# Side-chain changes in a minibinder for a DUF2958 domain-containing protein

A protein surface that mixes exposed hydrocarbon with charged groups and open backbone poses a chemical problem: a partner must cover the nonpolar parts while compensating any polar group that it deprives of water. The target here, a bacterial DUF2958 domain-containing protein, presents such a surface of strands and loops to a helical binder of 88 residues.

Target sequence: MSHLATPEFKKLFENYPFYSQEGNKDPVVVVKLFDTYGSATWYLTEYSEVENNAFGYVTGLSHDEWGYVSLTELESIMLAPQVPRIERDMYFESVKFSELKLKKAC

Starting binder sequence: QAPLGATPESPEEEERIRLAGLAKFFANQILALAKERGPGATLAENFALLERDPRLEDLLKSPELRRAIAERARERAREVGVKGLDNQ

Predicted starting complex, target first:
């Protein structure tokens, strides 16, 4: 079940495959995902359809950090048998990372 | 599947957070529909569209959940500037 990695999601990343923003100190954040139950938020900058993996900045866990996350794994996390837990913010518009004004990991 | 964020301390807190999470999920779906269909759709019409999924029908019959969804959807609509959902 691919409620996150939809055709629209993949199209948003068509110019942002893995390593496409390597060396960019202020990358474009393409998609925001959030946990409807907990506090985690994923600000994704790159995606690989072959691996169904994304790269981005994760906030709301023990510390904020850059890393890879599996869309397959995120899609498997359920709030109820028929209701996924992780969602895409449908009103999020791509912005440069610095414009989010997030607290940086130290 | 590591834990994602803070974990509730009691079954009562867990249920409250789960209700809020369900409300966030379905409110997000309503706002996505509003983005696609325009401001003319009422909250009741959006609930009817969600209820067409037979897996969700019984869940969405809960008056408590429906009120929480409506409240969250109106709150979010104000945050993002969507009009029309303040009227039922």
């Amino acid at each position: 079940m691919s409620h996150l990695a939809t055709p629209e999601f993949k199209k948003l990343f068509e110019n942002y495959p893995f390593y496409s923003q390597e060396g960019n100190k202020d990358p474009v954040v393409v998609v925001k995902l959030f946990d409807t139950y907990g506090s985690a938020t994923w600000y994704l900058t790159e995606y690989s359809e072959v691996e169904n993996n994304a790269f981005g900045y994760v906030t709301g866990l023990s510390h904020d950090e850059w890393g890879y996350v599996s869309l397959t794994e995120l899609e498997s996390i359920m709030l109820a048998p028929q209701v996924p837990r992780i969602e895409r913010d449908m009103y999020f518009e791509s912005v440069k990372f610095s414009e989010l004004k997030l607290k940086k990991a130290c | 599947q590591a834990p994602l964020g803070a974990t509730p301390e009691s079954p009562e807190e867990e249920e409250r957070i789960r209700l809020a999470g369900l409300a966030k999920f379905f409110a997000n779906q309503i706002l996505a529909l509003a983005k696609e269909r325009g401001p003319g759709a009422t909250l009741a019409e959006n609930f009817a569209l969600l209820e067409r999924d037979p897996r969700l029908e019984d869940l969405l019959k809960s008056p408590e959940l429906r009120r929480a969804i409506a409240e969250r959807a109106r709150e979010r609509a104000r945050e993002v500037g969507v009009k029309g959902l303040d009227n039922q």

All structures and binding outcomes described here are computed predictions, not measurements. Each variant is made from, and compared with, the baseline, meaning the best design up to that point.

## R76Q

Binder R76, in helix 4, forms a salt bridge with target D89. The change to glutamine is predicted to destabilize the complex, and the starting design remains the baseline. The variant cannot be placed reliably on the target, so its contacts are unknown. Loss of the positive charge opposite D89 is a plausible cause.

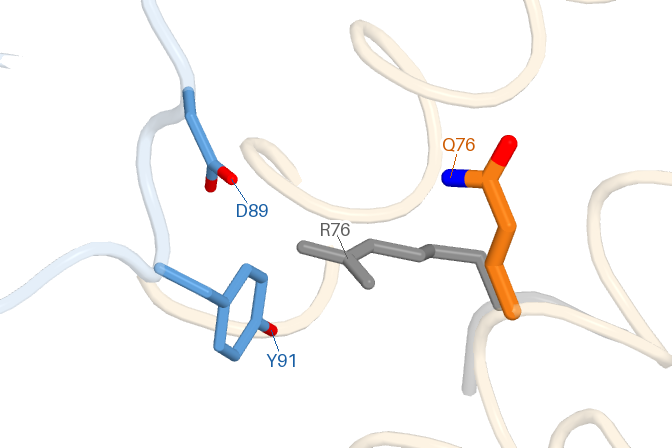
R76Q beside target D89 and Y91, with the old side chain in gray, the new one in orange and target residues in blue. Dashes in these pictures mark polar contacts in a single prediction; the text goes by what most predictions agree on, which may be fewer bonds.

## I17M

Binder I17, in helix 1, rests against target Y37. With I17M introduced, predicted affinity rises, and the change is carried forward. Methionine touches the same tyrosine, so the gain probably comes from fit: a longer, unbranched chain can adapt more freely to an aromatic ring.

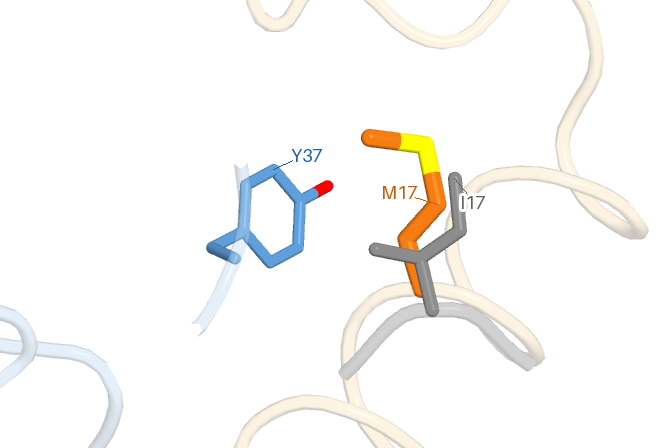
I17M beside target Y37.

## L4M and R55M

Both binder positions lie in loops, L4 against target W42 and I77, and R55 against target Q82. This variant's affinity is estimated to be far lower than that of the baseline, and neither change is kept.

M55 still meets Q82, but M4 trades its partners for target L61. Binder A6 also loses contact with target Y37, and binder N28 its hydrogen bond to target E87. A displaced N-terminal loop may be responsible, although the two changes cannot be separated.

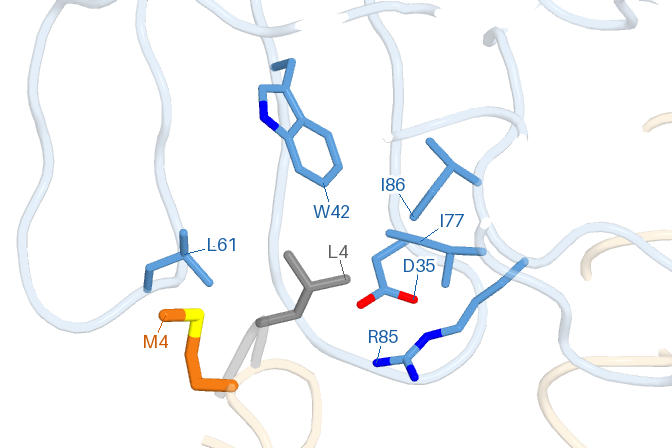
L4M among target D35, W42, L61, I77, R85 and I86.

## L22V and F26T

In binder helix 1, L22 contacts target L79 and V83, while F26 contacts V83. Together, L22V and F26T destabilize the modelled complex and are set aside. V22 reaches only L79, and T26 has no persistent partner. The smaller side chains probably leave the nonpolar V83 less well covered.

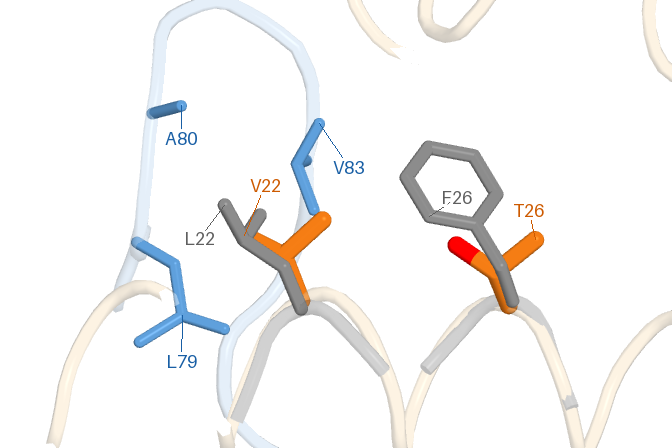
L22V and F26T near target L79, A80 and V83.

## P8N

Binder P8, in the N-terminal loop, only grazes target Y37. Predicted affinity falls with asparagine here, so proline stays. N8 makes no lasting contact with the target. Because so little contact is lost, the cause may lie in the backbone, which proline restrains and asparagine leaves flexible.

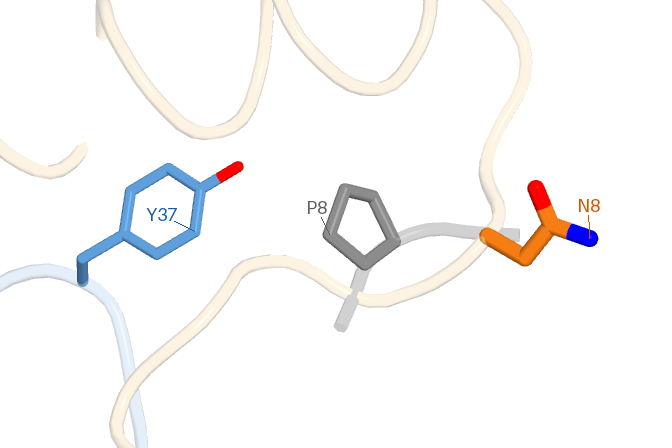
P8N near target Y37.

## R18L

Binder R18, in helix 1, hydrogen-bonds to the backbone of target L79 in the starting design, but in the baseline it merely brushes L79 and Y37. The R18L variant's estimated affinity is higher, and L18 joins M17 in the baseline. Leucine settles against L79, suggesting that a nonpolar contact serves this position better than a loosely engaged charge.

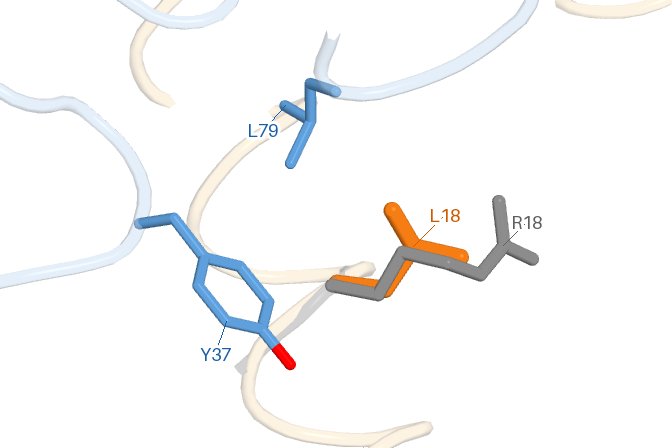
R18L with target Y37 and L79.

## K35I

Binder K35, in helix 1, hydrogen-bonds to the backbone of target M90. It also lies against target Y91 and bonds to it through its own backbone. K35I is predicted to destabilize the complex severely, and lysine is retained.

No dependable bound arrangement emerges for this variant. Isoleucine lacks lysine's reach and amino group, and its β-branch, a fork next to the backbone, suits a helix less well. Either difference could contribute.

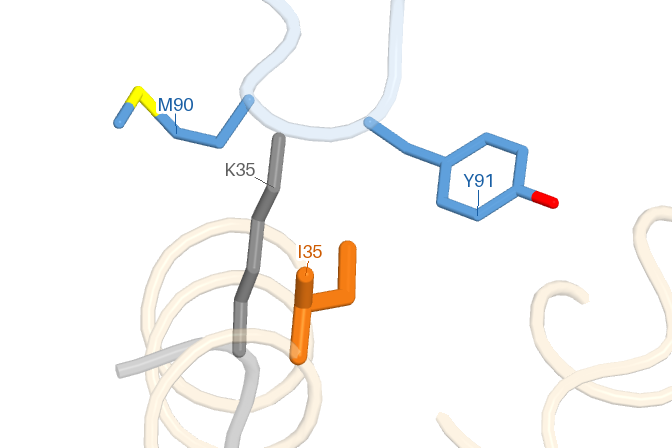
K35I beside target M90 and Y91.

## A6F

Binder A6 touches target Y37 from the N-terminal loop. With phenylalanine introduced, computed affinity falls, and the baseline stands. F6 contacts the same tyrosine and gains no other partner. The contacts do not explain the loss, though a bulky ring may be hard for the loop to accommodate.

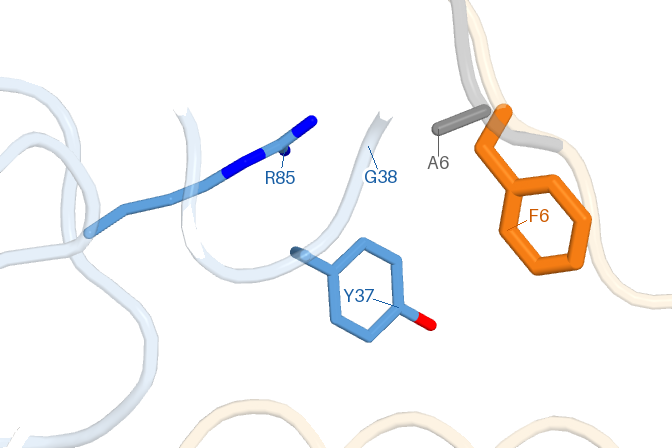
A6F near target Y37, G38 and R85.

## L4F and M17T

In the present baseline, binder L4 contacts target W42, I77 and R85, and binder M17 contacts target Y37. The double variant's affinity is estimated to be far lower, and both changes are dropped.

F4 lies against target W42, L61, L74 and I77, and its backbone hydrogen-bonds to R85. T17 still touches Y37, where binder P8 takes over from A6. A wider set of contacts thus need not mean a better design. The short, polar threonine may cover Y37 poorly, but its effect is not isolated.

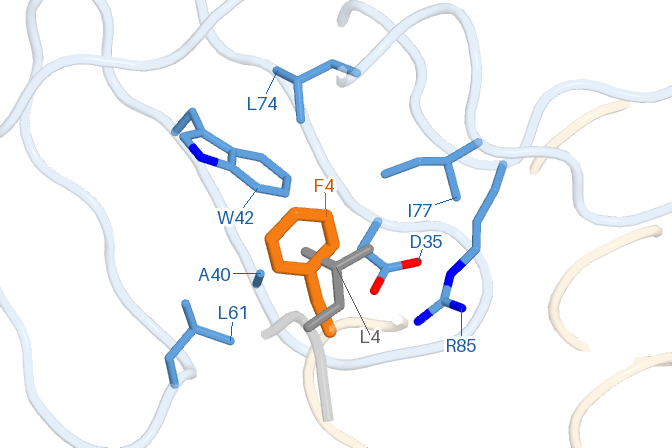
L4F among target W42, L61, L74, I77 and R85.

## L4F and A6G

Binder L4, against target W42, I77 and R85, again becomes phenylalanine, while binder A6, against target Y37, becomes glycine. The pair destabilizes the predicted complex and is not kept.

F4 again meets target W42, L61, L74 and I77, whereas G6 only skims target Y37 and G38. Glycine may loosen the loop, or the larger ring may shift it. Both variants containing L4F fare worse, but neither tests it alone.

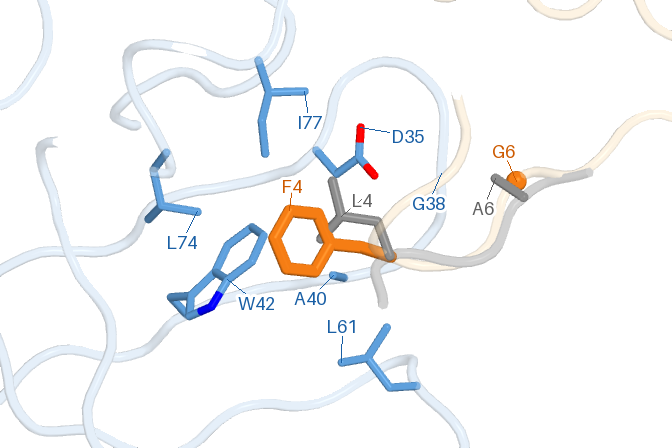
L4F and A6G with target G38, W42, L61, L74 and I77.

## K24M

Binder K24, in helix 1, lies against target T36. With K24M introduced, modelled affinity drops, so lysine remains. Methionine keeps T36 and adds target F34, which leaves the decline unexplained by contacts. Lysine's charge may be useful near a site that includes several acidic residues.

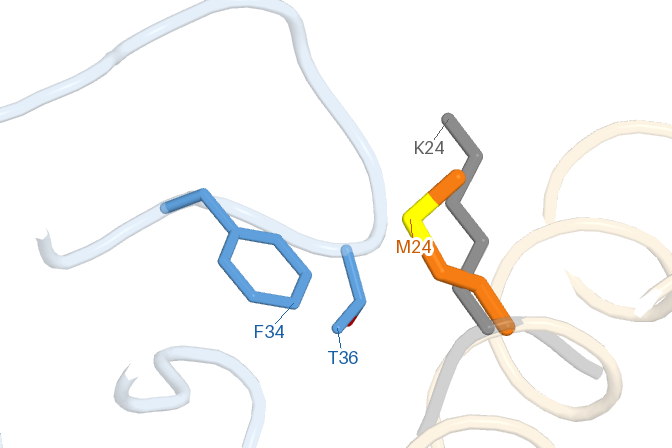
K24M beside target F34 and T36.

## M17V

Binder M17 rests on target Y37. With valine in its place, estimated affinity is far below that of the baseline, and methionine stays.

V17 still touches Y37, and contacts appear between binder F26 and target V83 and between binder N28 and target E87. These do not account for the loss. Since methionine outperforms both isoleucine and valine, the position probably favors a long, flexible chain over a β-branched one, which also fits the variant containing T17.

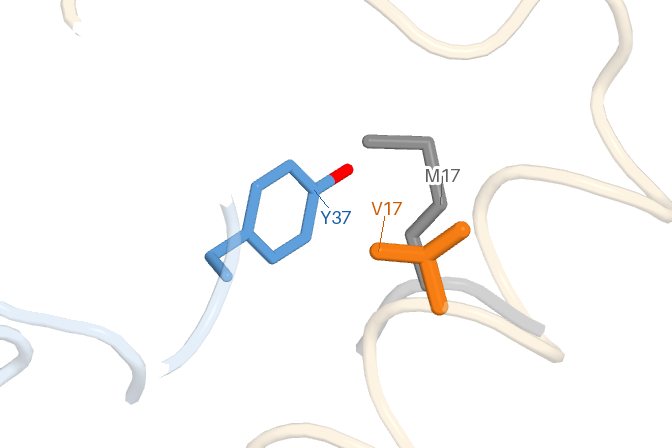
M17V beside target Y37.

## L31I and R76Y

Binder L31, in helix 1, lies against target Y91 and hydrogen-bonds to it through the binder backbone, while binder R76 pairs with target D89. L31I and R76Y together greatly destabilize the computed complex, and neither is retained.

I31 still touches Y91, but the backbone bonds from binder positions 31 and 35 to that tyrosine disappear, and Y76 finds no stable partner. Binder N28 gains a hydrogen bond to the backbone of target M90, apparently too little to offset the lost bonds and salt bridge.

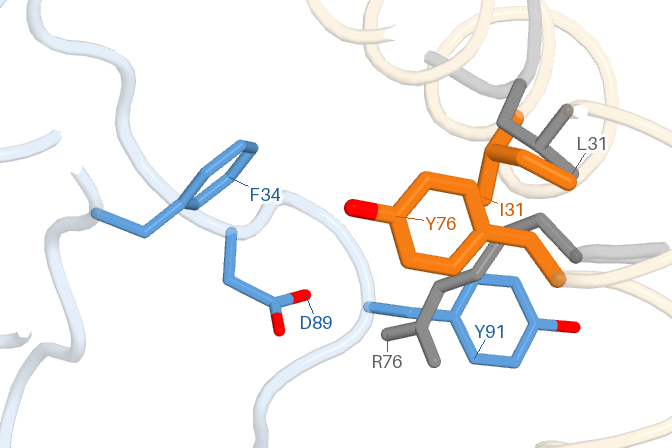
L31I and R76Y with target F34, D89 and Y91.

## K24Q

Binder K24, which contacts target T36, now becomes glutamine. Predicted affinity falls, and the baseline is unchanged. Q24 touches target F34 and T36, while binder N28 loses its contact with F34. A polar and a nonpolar replacement both fare worse, which supports the inference that the positive charge matters.

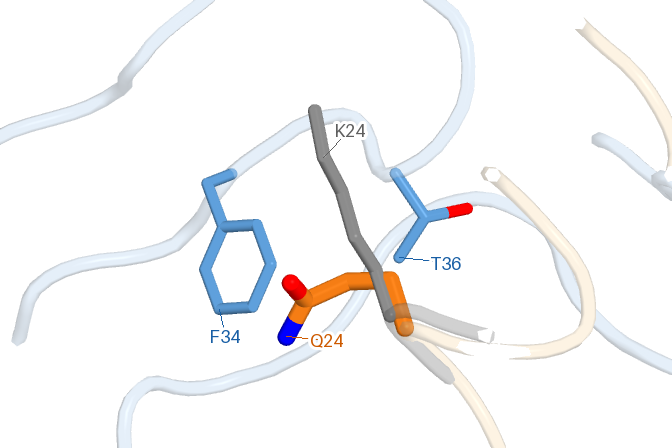
K24Q beside target F34 and T36.

## N28H and L31M

Binder N28, in helix 1, touches target F34 and hydrogen-bonds to target E87 and the backbone of R88. One turn along, binder L31 engages target Y91. The variant's affinity is estimated to be close to that of the baseline, which stays in place.

H28 keeps F34 but loses the hydrogen bonds, while M31 preserves leucine's interactions. Binder K24, F25 and F26 gain contacts with target F34, T36 and V83, respectively. Added packing may balance the polar losses.

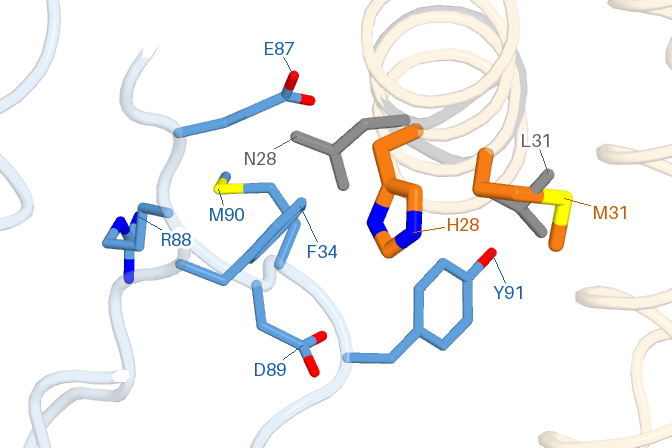
N28H and L31M with target F34, E87, R88 and Y91.

## L31M and L59Y

Binder L31 meets target Y91 through packing and a backbone hydrogen bond, whereas binder L59, in helix 3, scarcely reaches target V83. L31M with L59Y is predicted to stabilize the complex greatly, and both enter the baseline.

M31 maintains the interactions with Y91. Y59 lies against target A80 and V83 and hydrogen-bonds to the backbone of target P81. Tyrosine seems suited to this loop, offering a ring to its nonpolar side chains and a hydroxyl to its backbone. The gain nevertheless belongs to the pair, since neither change is tested alone.

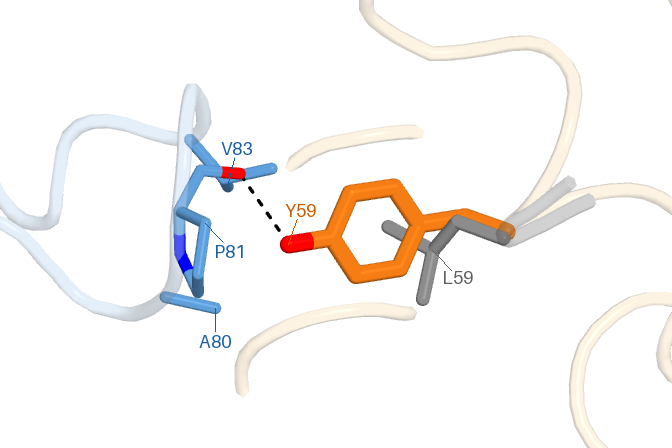
L59Y beside target A80, P81 and V83.

## R55Y

The binder loop residue R55 leans on target Q82. With R55Y introduced, predicted affinity holds about steady, and arginine is kept. Tyrosine makes the same contact, suggesting that Q82 needs a surface to lie against more than a charge.

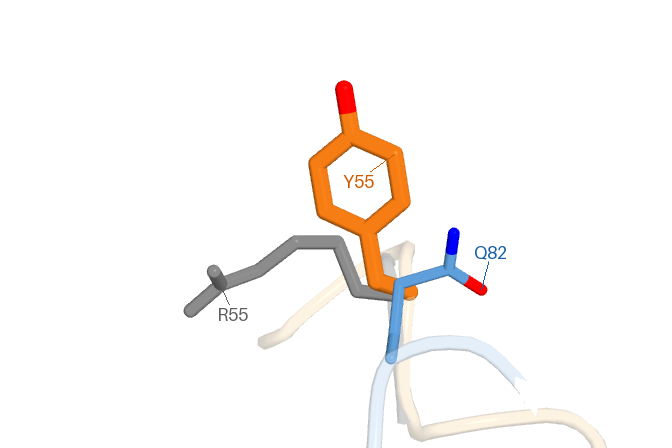
R55Y beside target Q82.

## N28H

Binder N28 still touches target F34 and bonds to target E87 and the R88 backbone. Histidine alone, on the baseline containing M31 and Y59, gives a lower estimated affinity and is not adopted.

H28 keeps the R88 bond and contacts target F34, E87 and M90, and binder K35 gains packing against M90. However, neither H28 nor binder Q29 now hydrogen-bonds to E87. The ring probably disturbs this polar network. In the earlier, neutral pairing, L31M or the added packing may have masked that cost.

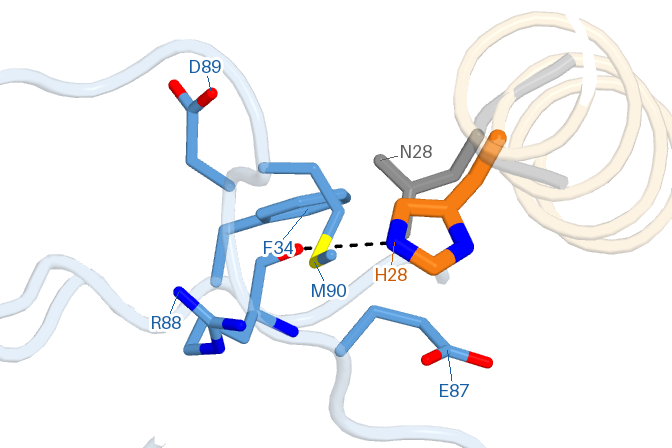
N28H among target F34, E87, R88, D89 and M90.

## I17M, R18L, L31M and L59Y together

The best design overall carries these four changes and is predicted to bind far better than the start, with a confidently modelled interface.

Final binder sequence: QAPLGATPESPEEEERMLLAGLAKFFANQIMALAKERGPGATLAENFALLERDPRLEDYLKSPELRRAIAERARERAREVGVKGLDNQ

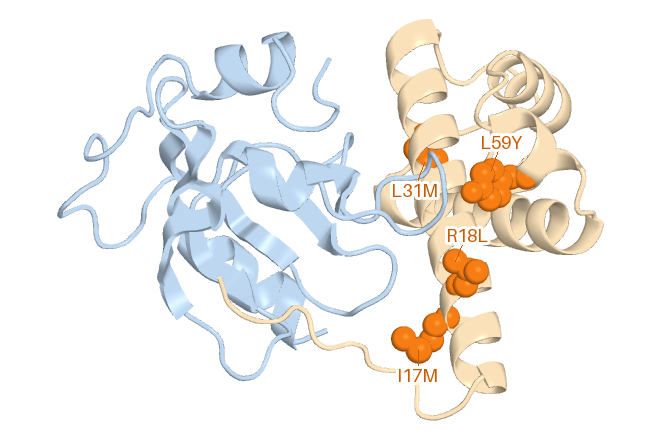
The final complex, with the target in pale blue, the binder in pale orange and the side chains that differ from the start as orange spheres.

## What the target wants from a binder

The predictions favor nonpolar side chains where binder helix 1 meets the target's hydrophobic residues: flexible M17 on Y37, L18 and L22 on L79, L22 and F25 on V83, A32 on M90, and M31 on Y91. Binder V80 and V82 also cover Y91. The favored design adds Y59, introduced together with M31, whose ring and hydroxyl match the target loop from A80 to V83.

Polar groups are favored where they have specific partners. Binder N28 and Q29 bond to target E87, binder N28 and K35 to the target backbone at R88 and M90, and binder R76 to target D89. Lysine is preferred at binder position 24, while position 55 accepts arginine or tyrosine.

The predictions argue against removing those polar groups, placing β-branched residues at binder positions 17 or 35, or shrinking positions 22 and 26 together. They also favor leaving binder L4, A6 and P8 in place, since every variant that alters this loop fares worse, even when it touches more of the target.